# Substitutions in a nanobody directed at a pentapeptide repeat protein

The target is a bacterial pentapeptide repeat-containing protein.

Target sequence: MKKLVLLPFTIVLLTTPVLAYKQADLDKLRATNKCARCDLRGADLSNANLRKAELHEADLSEANLPGADLSQAILYKASLYKANLYRANLKKADLKRANLFNALLRGATLDSADLMNAEFCNTILPSGNPTFKDC

Starting nanobody, numbered sequentially rather than by an antibody scheme: QVQLQESGGGLVQAGGSLRLSCAASGTVSSIYVMGWYRQAPGKEREFVATITKDGSTNYADSVKGRFTISRDNAKNTVYLQMNSLKPEDTAVYYCAVIRKGRKGEVYWGQGTQVTVSS

Computed backbone of the complex, before any changes:
């Protein structure tokens, strides 16, 4: 009756897979401006200075980016699914093959951004009008 | 084929409320986005509100805070609750439906008139 192993220090690491950023990745981004392939889902990046950030293939789904400066950021193949980009600066950003489904771009600037093969469905464009182009 | 039937329009005093409904029928299984547009006399049709199947909403700035879009997926029906109506909200309101895999094709209802008197 004395074979009590370390009870029930169950793994408290309940994986909540939905929209939870990885803290180490957010710290890396803030420290280095580089976070390729990172998990940044739902991160609060309001008004962040992300100019020239390396974010290719990052998961920014549901990230809060209102007013963020993403000018010249590398977002190739990034997920911006349901991201809030209200009034964000995306001037000259590389958004090739980015997923912009359900993203909010009202008031954002996309001047000289590369949108080749970026995907749009129910995306609010800078004008405030939705597009369904890639549904 | 998707067929759309709007209802709930009418004449209302400024400050009043109306609730629009739009029921979709036919081949409804792939409906992803439902929404509302409006067209005032002499103007182009403009976006009012959209809602996705998972409940994500978007609104035109002119109606935000006054209008609420909702949907009942089981009935394939979208609603527009319009509060604090203004004369500039006077228009024909059109139901819009977008199906997945149709390259952005929009299916339109025939429209319902909303008239807001001062």
């Amino acid at each position: 009756m004395k074979k009590l192993v370390l009870l029930p220090f169950t793994i408290v690491l309940l994986t909540t897979p939905v929209l939870a950023y990885k803290q180490a990745d957010l710290d890396k981004l803030r420290a280095t401006n580089k976070c390729a392939r990172c998990d940044l889902r739902g991160a609060d990046l309001s008004n962040a200075n992300l100019r020239k950030a390396e974010l290719h293939e990052a998961d920014l789904s549901e990230a809060n980016l209102p007013g963020a400066d993403l000018s010249q950021a590398i977002l190739y193949k990034a997920s911006l699914y349901k991201a809030n980009l209200y009034r964000a600066n995306l001037k000259k950003a590389d958004l090739k093959r980015a997923n912009l489904f359900n993203a909010l771009l009202r008031g954002a600037t996309l001047d000289s951004a590369d949108l080749m093969n970026a995907e749009f469905c129910n995306t609010i464009l800078p004008s405030g009008n939705p597009t369904f182009k890639d549904c | 084929q998707v067929q759309l039937q709007e209802s709930g329009g009418g004449l209302v005093q400024a400050g009043g409320s109306l609730r629009l409904s739009c029921a979709a029928s036919g081949t409804v299984s792939s409906i992803y986005v439902m929404g509302w547009y409006r067209q005032a006399p002499g103007k182009e049709r403009e976006f009012v509100a959209t809602i996705t199947k998972d409940g994500s909403t978007n609104y035109a700035d002119s109606v935000k805070g006054r209008f609420t879009i909702s949907r009942d997926n089981a009935k394939n029906t979208v609603y527009l609750q319009m509060n604090s109506l203004k004369p500039e909200d006077t228009a024909v309101y059109y139901c819009a439906v977008i199906r997945k895999g149709r390259k952005g094709e929009v299916y339109w209802g025939q429209g319902t008139q909303v008239t807001v008197s001062s």

All structures and binding outcomes described here are computed predictions, and none comes from an experiment.

1. The first step substitutes I to F at position 98, in the binder's CDR3, and the variant's predicted grip on the target is far looser than before. I98 rests against target F132 and C135, whereas with F98 the nanobody cannot be placed reliably. The aromatic ring is probably too large for this space. The starting design remains the current lead.

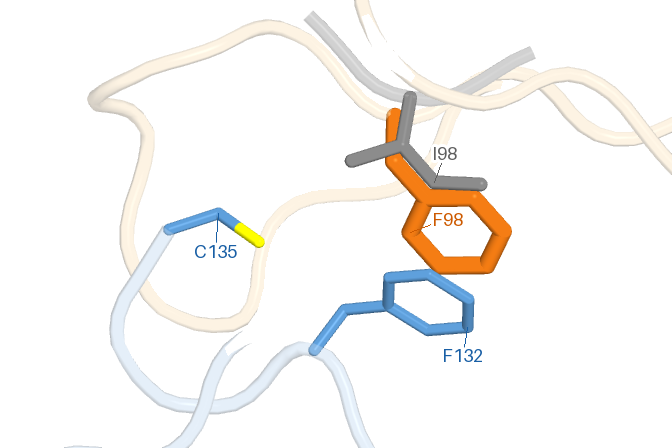
I to F at position 98 is shown beside target F132 and C135, with the old side chain gray, the new one orange and target residues blue. Dashes in these pictures mark polar contacts in a single prediction; only those that persist from model to model count as bonds in the text.

2. The substitution I to V at position 98 is predicted to rank above the current lead. V98 keeps the contacts with target F132 and C135 while being one carbon smaller, which suggests that a compact, branched hydrophobic group fits this patch more comfortably. V98 is carried forward.

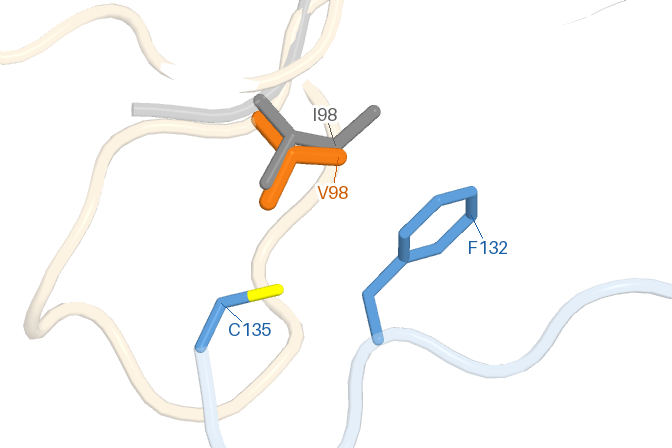
I to V at position 98 is shown with target F132 and C135.

3. N to R at position 58, in CDR2, improves predicted binding. N58 touches only target I124. R58 keeps that contact, reaches target L104 and forms a hydrogen bond to the backbone of target N102. The longer side chain plausibly helps by bringing a donor within range of the target's main chain. R58 joins the current lead.

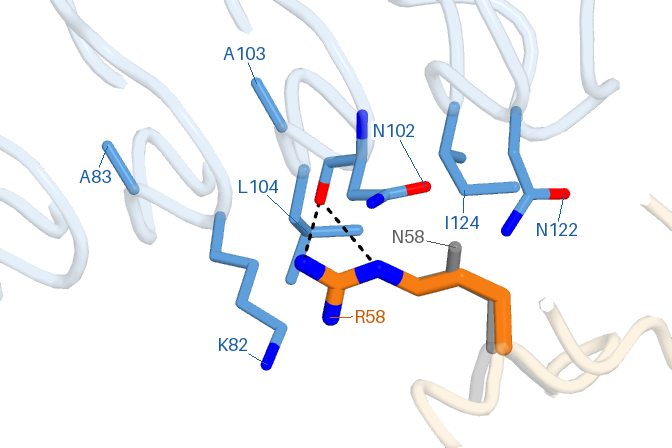
N to R at position 58 is shown with target residues including N102, L104 and I124.

4. For S to I at position 56, also in CDR2, the binding prediction is essentially no change. The serine's hydrogen bond to target K82 gives way to nonpolar contact with target K82 and N102. Binder D54 also loses its hydrogen bond to target Y81, and binder R58 its contact with target L104. Gains and losses may cancel, and S56 stays.

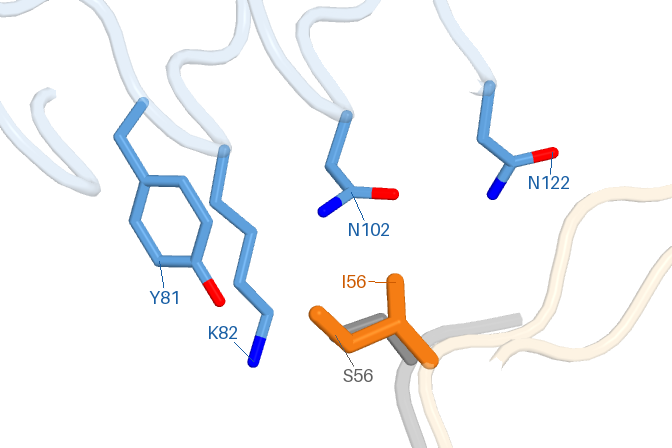
S to I at position 56 is shown with target Y81, K82, N102 and N122.

5. This step combines Y to T at position 32, R to T at position 58 and V to F at position 98. In silico, the combination should sharply lower affinity. In the current lead, Y32 of CDR1 lies against target C121, R58 bonds to the backbone of target N102, and V98 meets target F132 and C135. The variant has no dependable binding arrangement. F98 is a suspect after step 1, but the three effects cannot be separated, and none of the substitutions is kept.

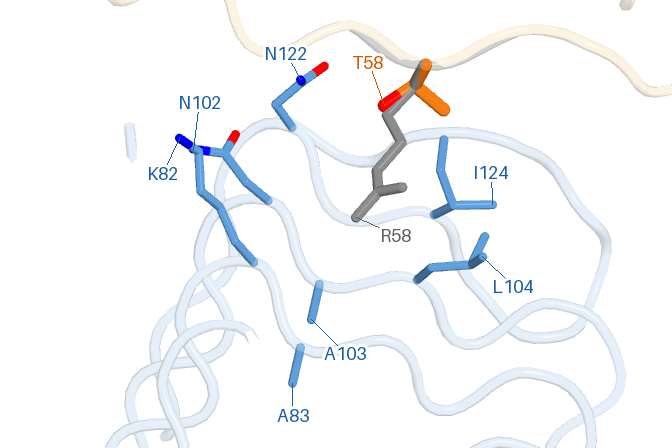
R to T at position 58 is laid onto the earlier design's pose, near target N102, L104 and I124.

6. With S to W at position 56, modelled binding appears greatly diminished. W56 touches target K82 and N102 but lacks the serine's hydrogen bond. Its neighbours suffer too: binder T50 parts from target F132, binder T52 from target N122, and binder D54 from target Y81. The bulky indole seems to displace CDR2, and it is rejected.

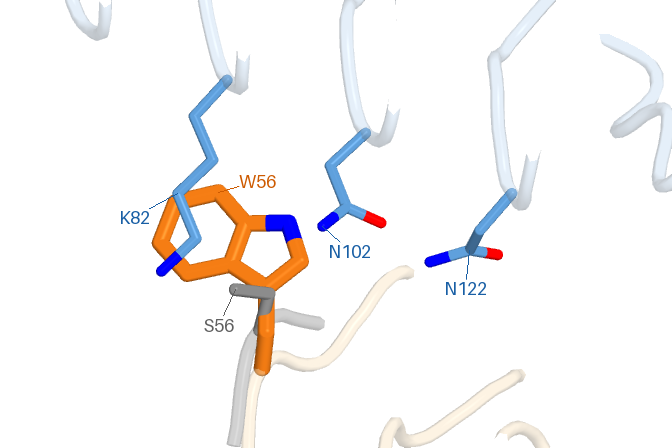
S to W at position 56 is shown with target K82, N102 and N122.

7. The next variant carries R to W at position 58, V to T at position 98 and G to R at position 104. Its predicted grip is much looser than that of the current lead. The replaced residues provide, respectively, a bond to the backbone of target N102, hydrophobic contact with target F132 and C135, and a main-chain hydrogen bond with target F132. No trustworthy complex emerges to show which disruption matters most, and the current lead stands.

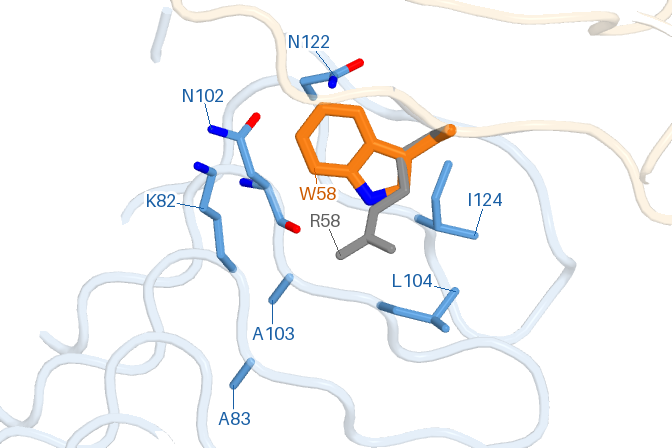
R to W at position 58 is laid onto the earlier design's pose, near target N102, N122 and I124.

8. Computation places S to T at position 56 about level with the current lead. Although threonine retains a hydroxyl, it leans on target K82 and N102 without the serine's hydrogen bond, and binder R58 loses touch with target L104. As in step 4, modest extra packing may offset what is lost. S56 is retained.

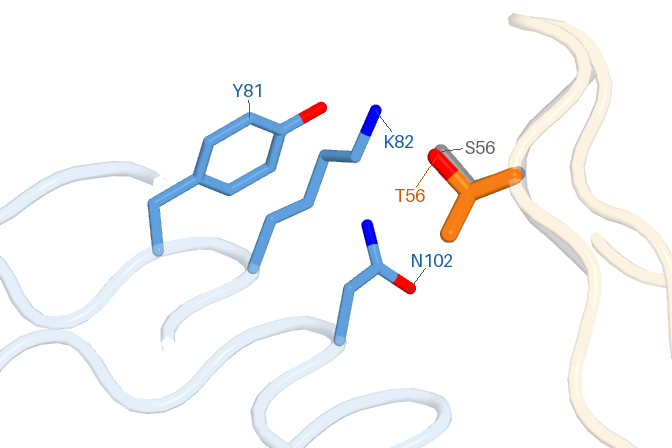
S to T at position 56 is shown with target Y81, K82 and N102.

9. S to H at position 56 weakens predicted binding. H56 also trades the hydrogen bond for contact with target K82 and N102, so the contacts alone do not explain why it fares worse than isoleucine or threonine. Taken with tryptophan, it suggests that rings suit this site poorly. The substitution is dropped.

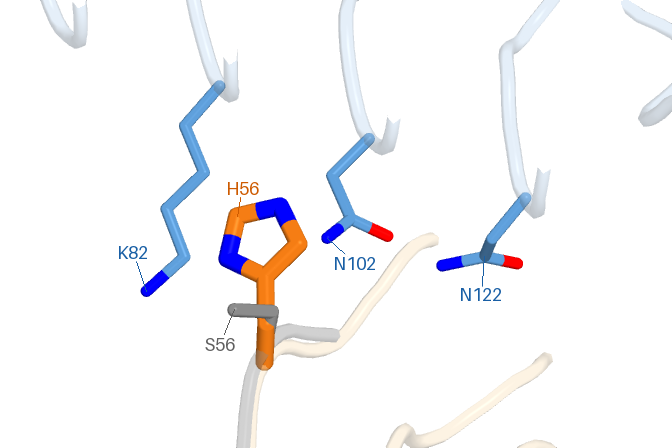
S to H at position 56 is shown with target K82, N102 and N122.

10. This step joins S to I at position 56, K to R at position 100 and E to R at position 105, and the computed binding call is a gain. I56 exchanges the serine's hydrogen bond for contact with target Y81, K82 and N102. In CDR3, K100 only grazes target C135, and R100 grazes target F101 as well. Neither residue at position 105 engages the target consistently. Binder D54 and G104 lose their hydrogen bonds to target Y81 and F132, and binder R58 leaves target L104. These contacts do not readily explain the gain. Since I56 alone is neutral, the CDR3 substitutions probably contribute, perhaps through added positive charge, but neither can be credited individually. All three are carried forward.

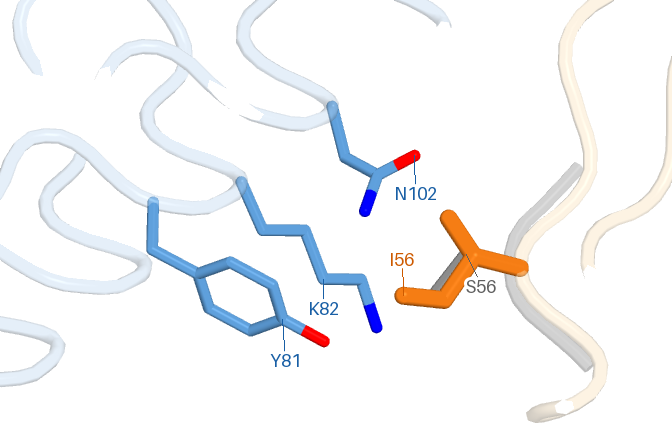
S to I at position 56 is shown with target Y81, K82 and N102.

11. In silico, G to D at position 101, in CDR3, should lower affinity. The main-chain hydrogen bond with target C135 survives, and binder R102 even gains a salt bridge to target E119 and its own main-chain bond to target C135. The contacts therefore do not account for the loss. The loop may depend on glycine's backbone freedom, and G101 stays.

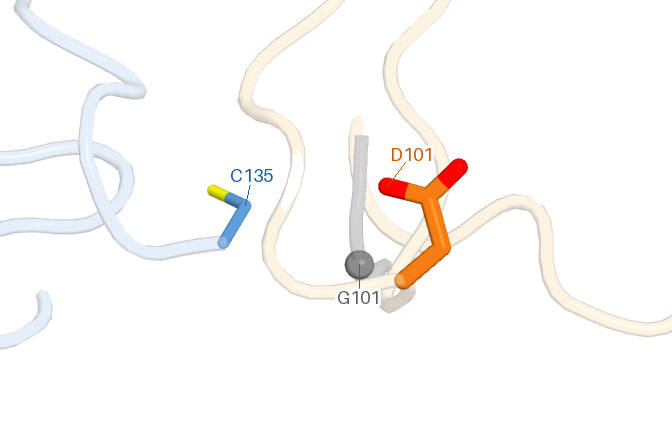
G to D at position 101 is shown with target C135.

12. In the presence of T to K at position 52, in CDR2, predicted binding appears severely diminished. T52 sits against target N122, while the lysine variant finds no convincing position on the target. A long, charged side chain probably cannot be accommodated where the short threonine fits. T52 is kept.

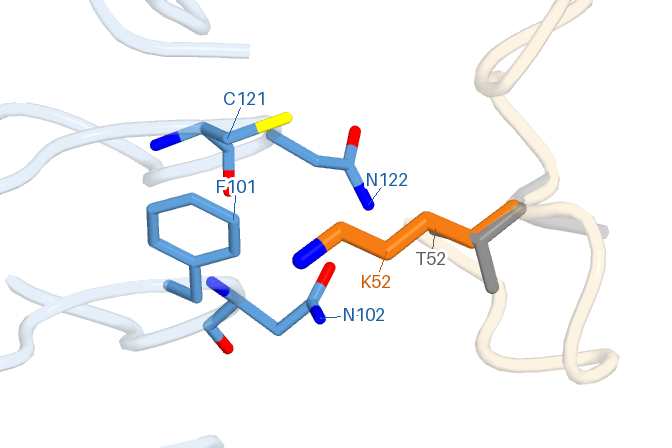
T to K at position 52 is laid onto the earlier design's pose, near target F101, N102, C121 and N122.

13. With R to K at position 58, the nanobody's expected grip is far looser than before. R58 bonds to the backbone of target N102 and touches target I124, but the K58 complex is too uncertain to interpret. Positive charge alone appears insufficient, and the shape and hydrogen-bond geometry of arginine's flat end group may matter more. The current lead is unchanged.

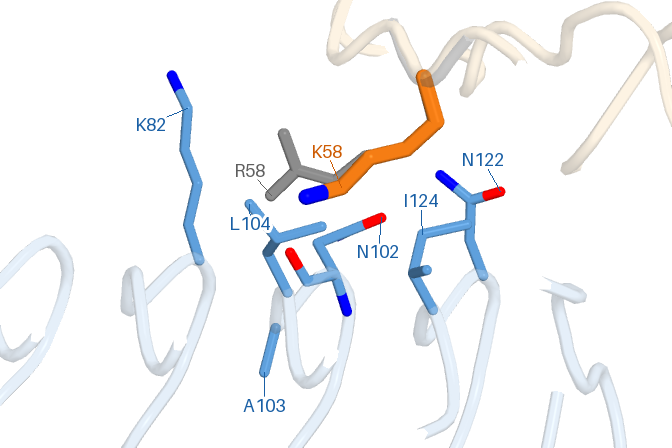
R to K at position 58 is laid onto the earlier design's pose, near target N102, N122 and I124.

14. Y to A at position 32, T to V at position 52 and R to E at position 58 are made together, and the prediction places the variant far below the current lead. The original residues contact target C121, N122, and both N102 and I124, respectively, and no reliable arrangement replaces theirs. Alanine removes a ring, valine removes a hydroxyl, and glutamate cannot donate arginine's hydrogen bond. Any of these could contribute, and all are discarded.

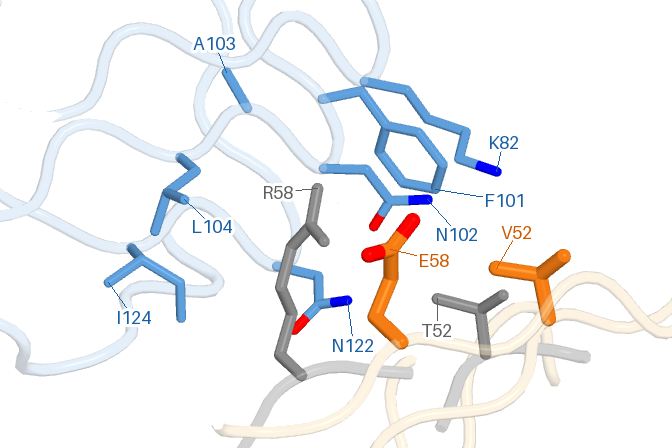
R to E at position 58 and T to V at position 52 are shown with target residues including N102, N122 and I124.

15. R to H at position 58 improves modelled binding. H58 preserves the bond to the backbone of target N102 and the contact with target I124. It also rests against target N122 and hydrogen bonds to its backbone. The compact imidazole seems well suited to bridging these two stretches of main chain, consistent with geometry mattering more than charge. H58 enters the current lead.

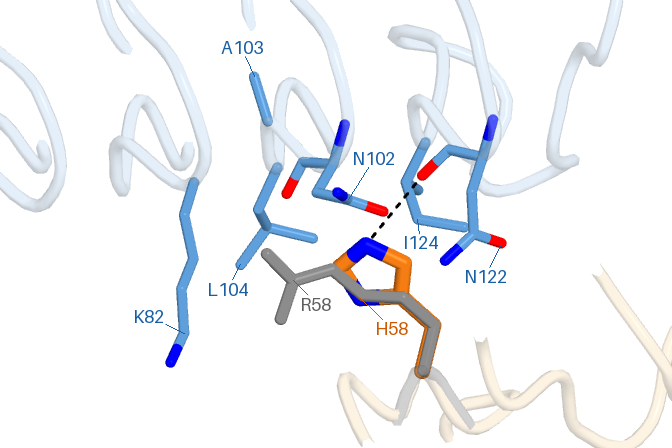
R to H at position 58 is shown with target residues including N102, N122 and I124.

16. For I to V at position 56, the computed binding call is no appreciable change. Both side chains touch target K82 and N102, so isoleucine's extra carbon apparently adds little. I56 is retained.

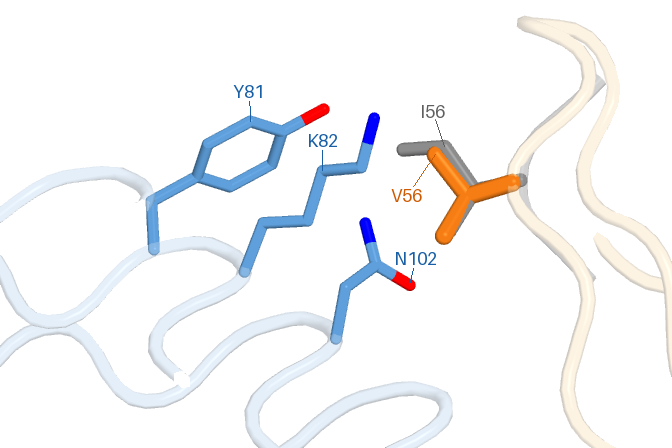
I to V at position 56 is shown with target Y81, K82 and N102.

The best design overall is the one from step 15, which is predicted to bind far better than the starting nanobody. It carries I56, H58, V98, R100 and R105.

Final sequence: QVQLQESGGGLVQAGGSLRLSCAASGTVSSIYVMGWYRQAPGKEREFVATITKDGITHYADSVKGRFTISRDNAKNTVYLQMNSLKPEDTAVYYCAVVRRGRKGRVYWGQGTQVTVSS

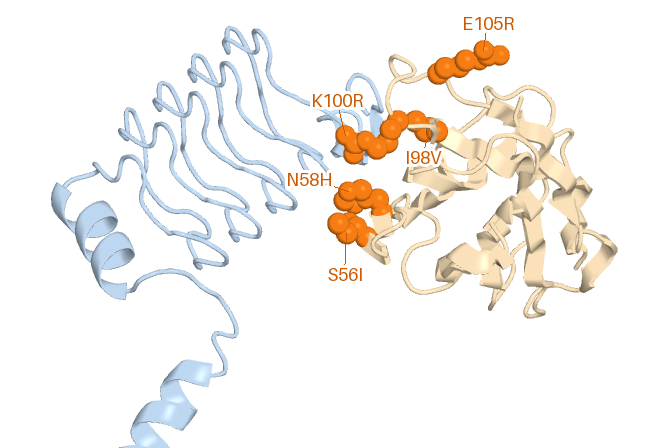
The final complex shows the target in pale blue and the binder in pale orange, with side chains that differ from the start as orange spheres.

The predictions favor a binder that combines close-fitting side chains with hydrogen bonds to the target's backbone. In the final interface, which is modelled with confidence, binder V33, T50, V98 and V106 surround target F132, while binder V33, T50, T52 and H58 meet target N122. Binder Y32 covers target C121, binder F47 lies against target I124 and P130, and binder D61 forms a salt bridge with target R106. Binder R100 and G101 hydrogen bond to the backbone of target C135. Many of these positions are never varied alone, so their importance is inferred from the structure.

Among the binder positions tested singly, the predictions favor a flat hydrogen-bond donor at 58, with histidine ahead of arginine, and a small branched hydrophobe at 98, with valine ahead of isoleucine. They also favor keeping threonine at 52 and glycine at 101, while position 56 accepts serine, threonine, valine or isoleucine. They disfavor rings at 56 and 98, lysine at 52 or 58, and aspartate at 101.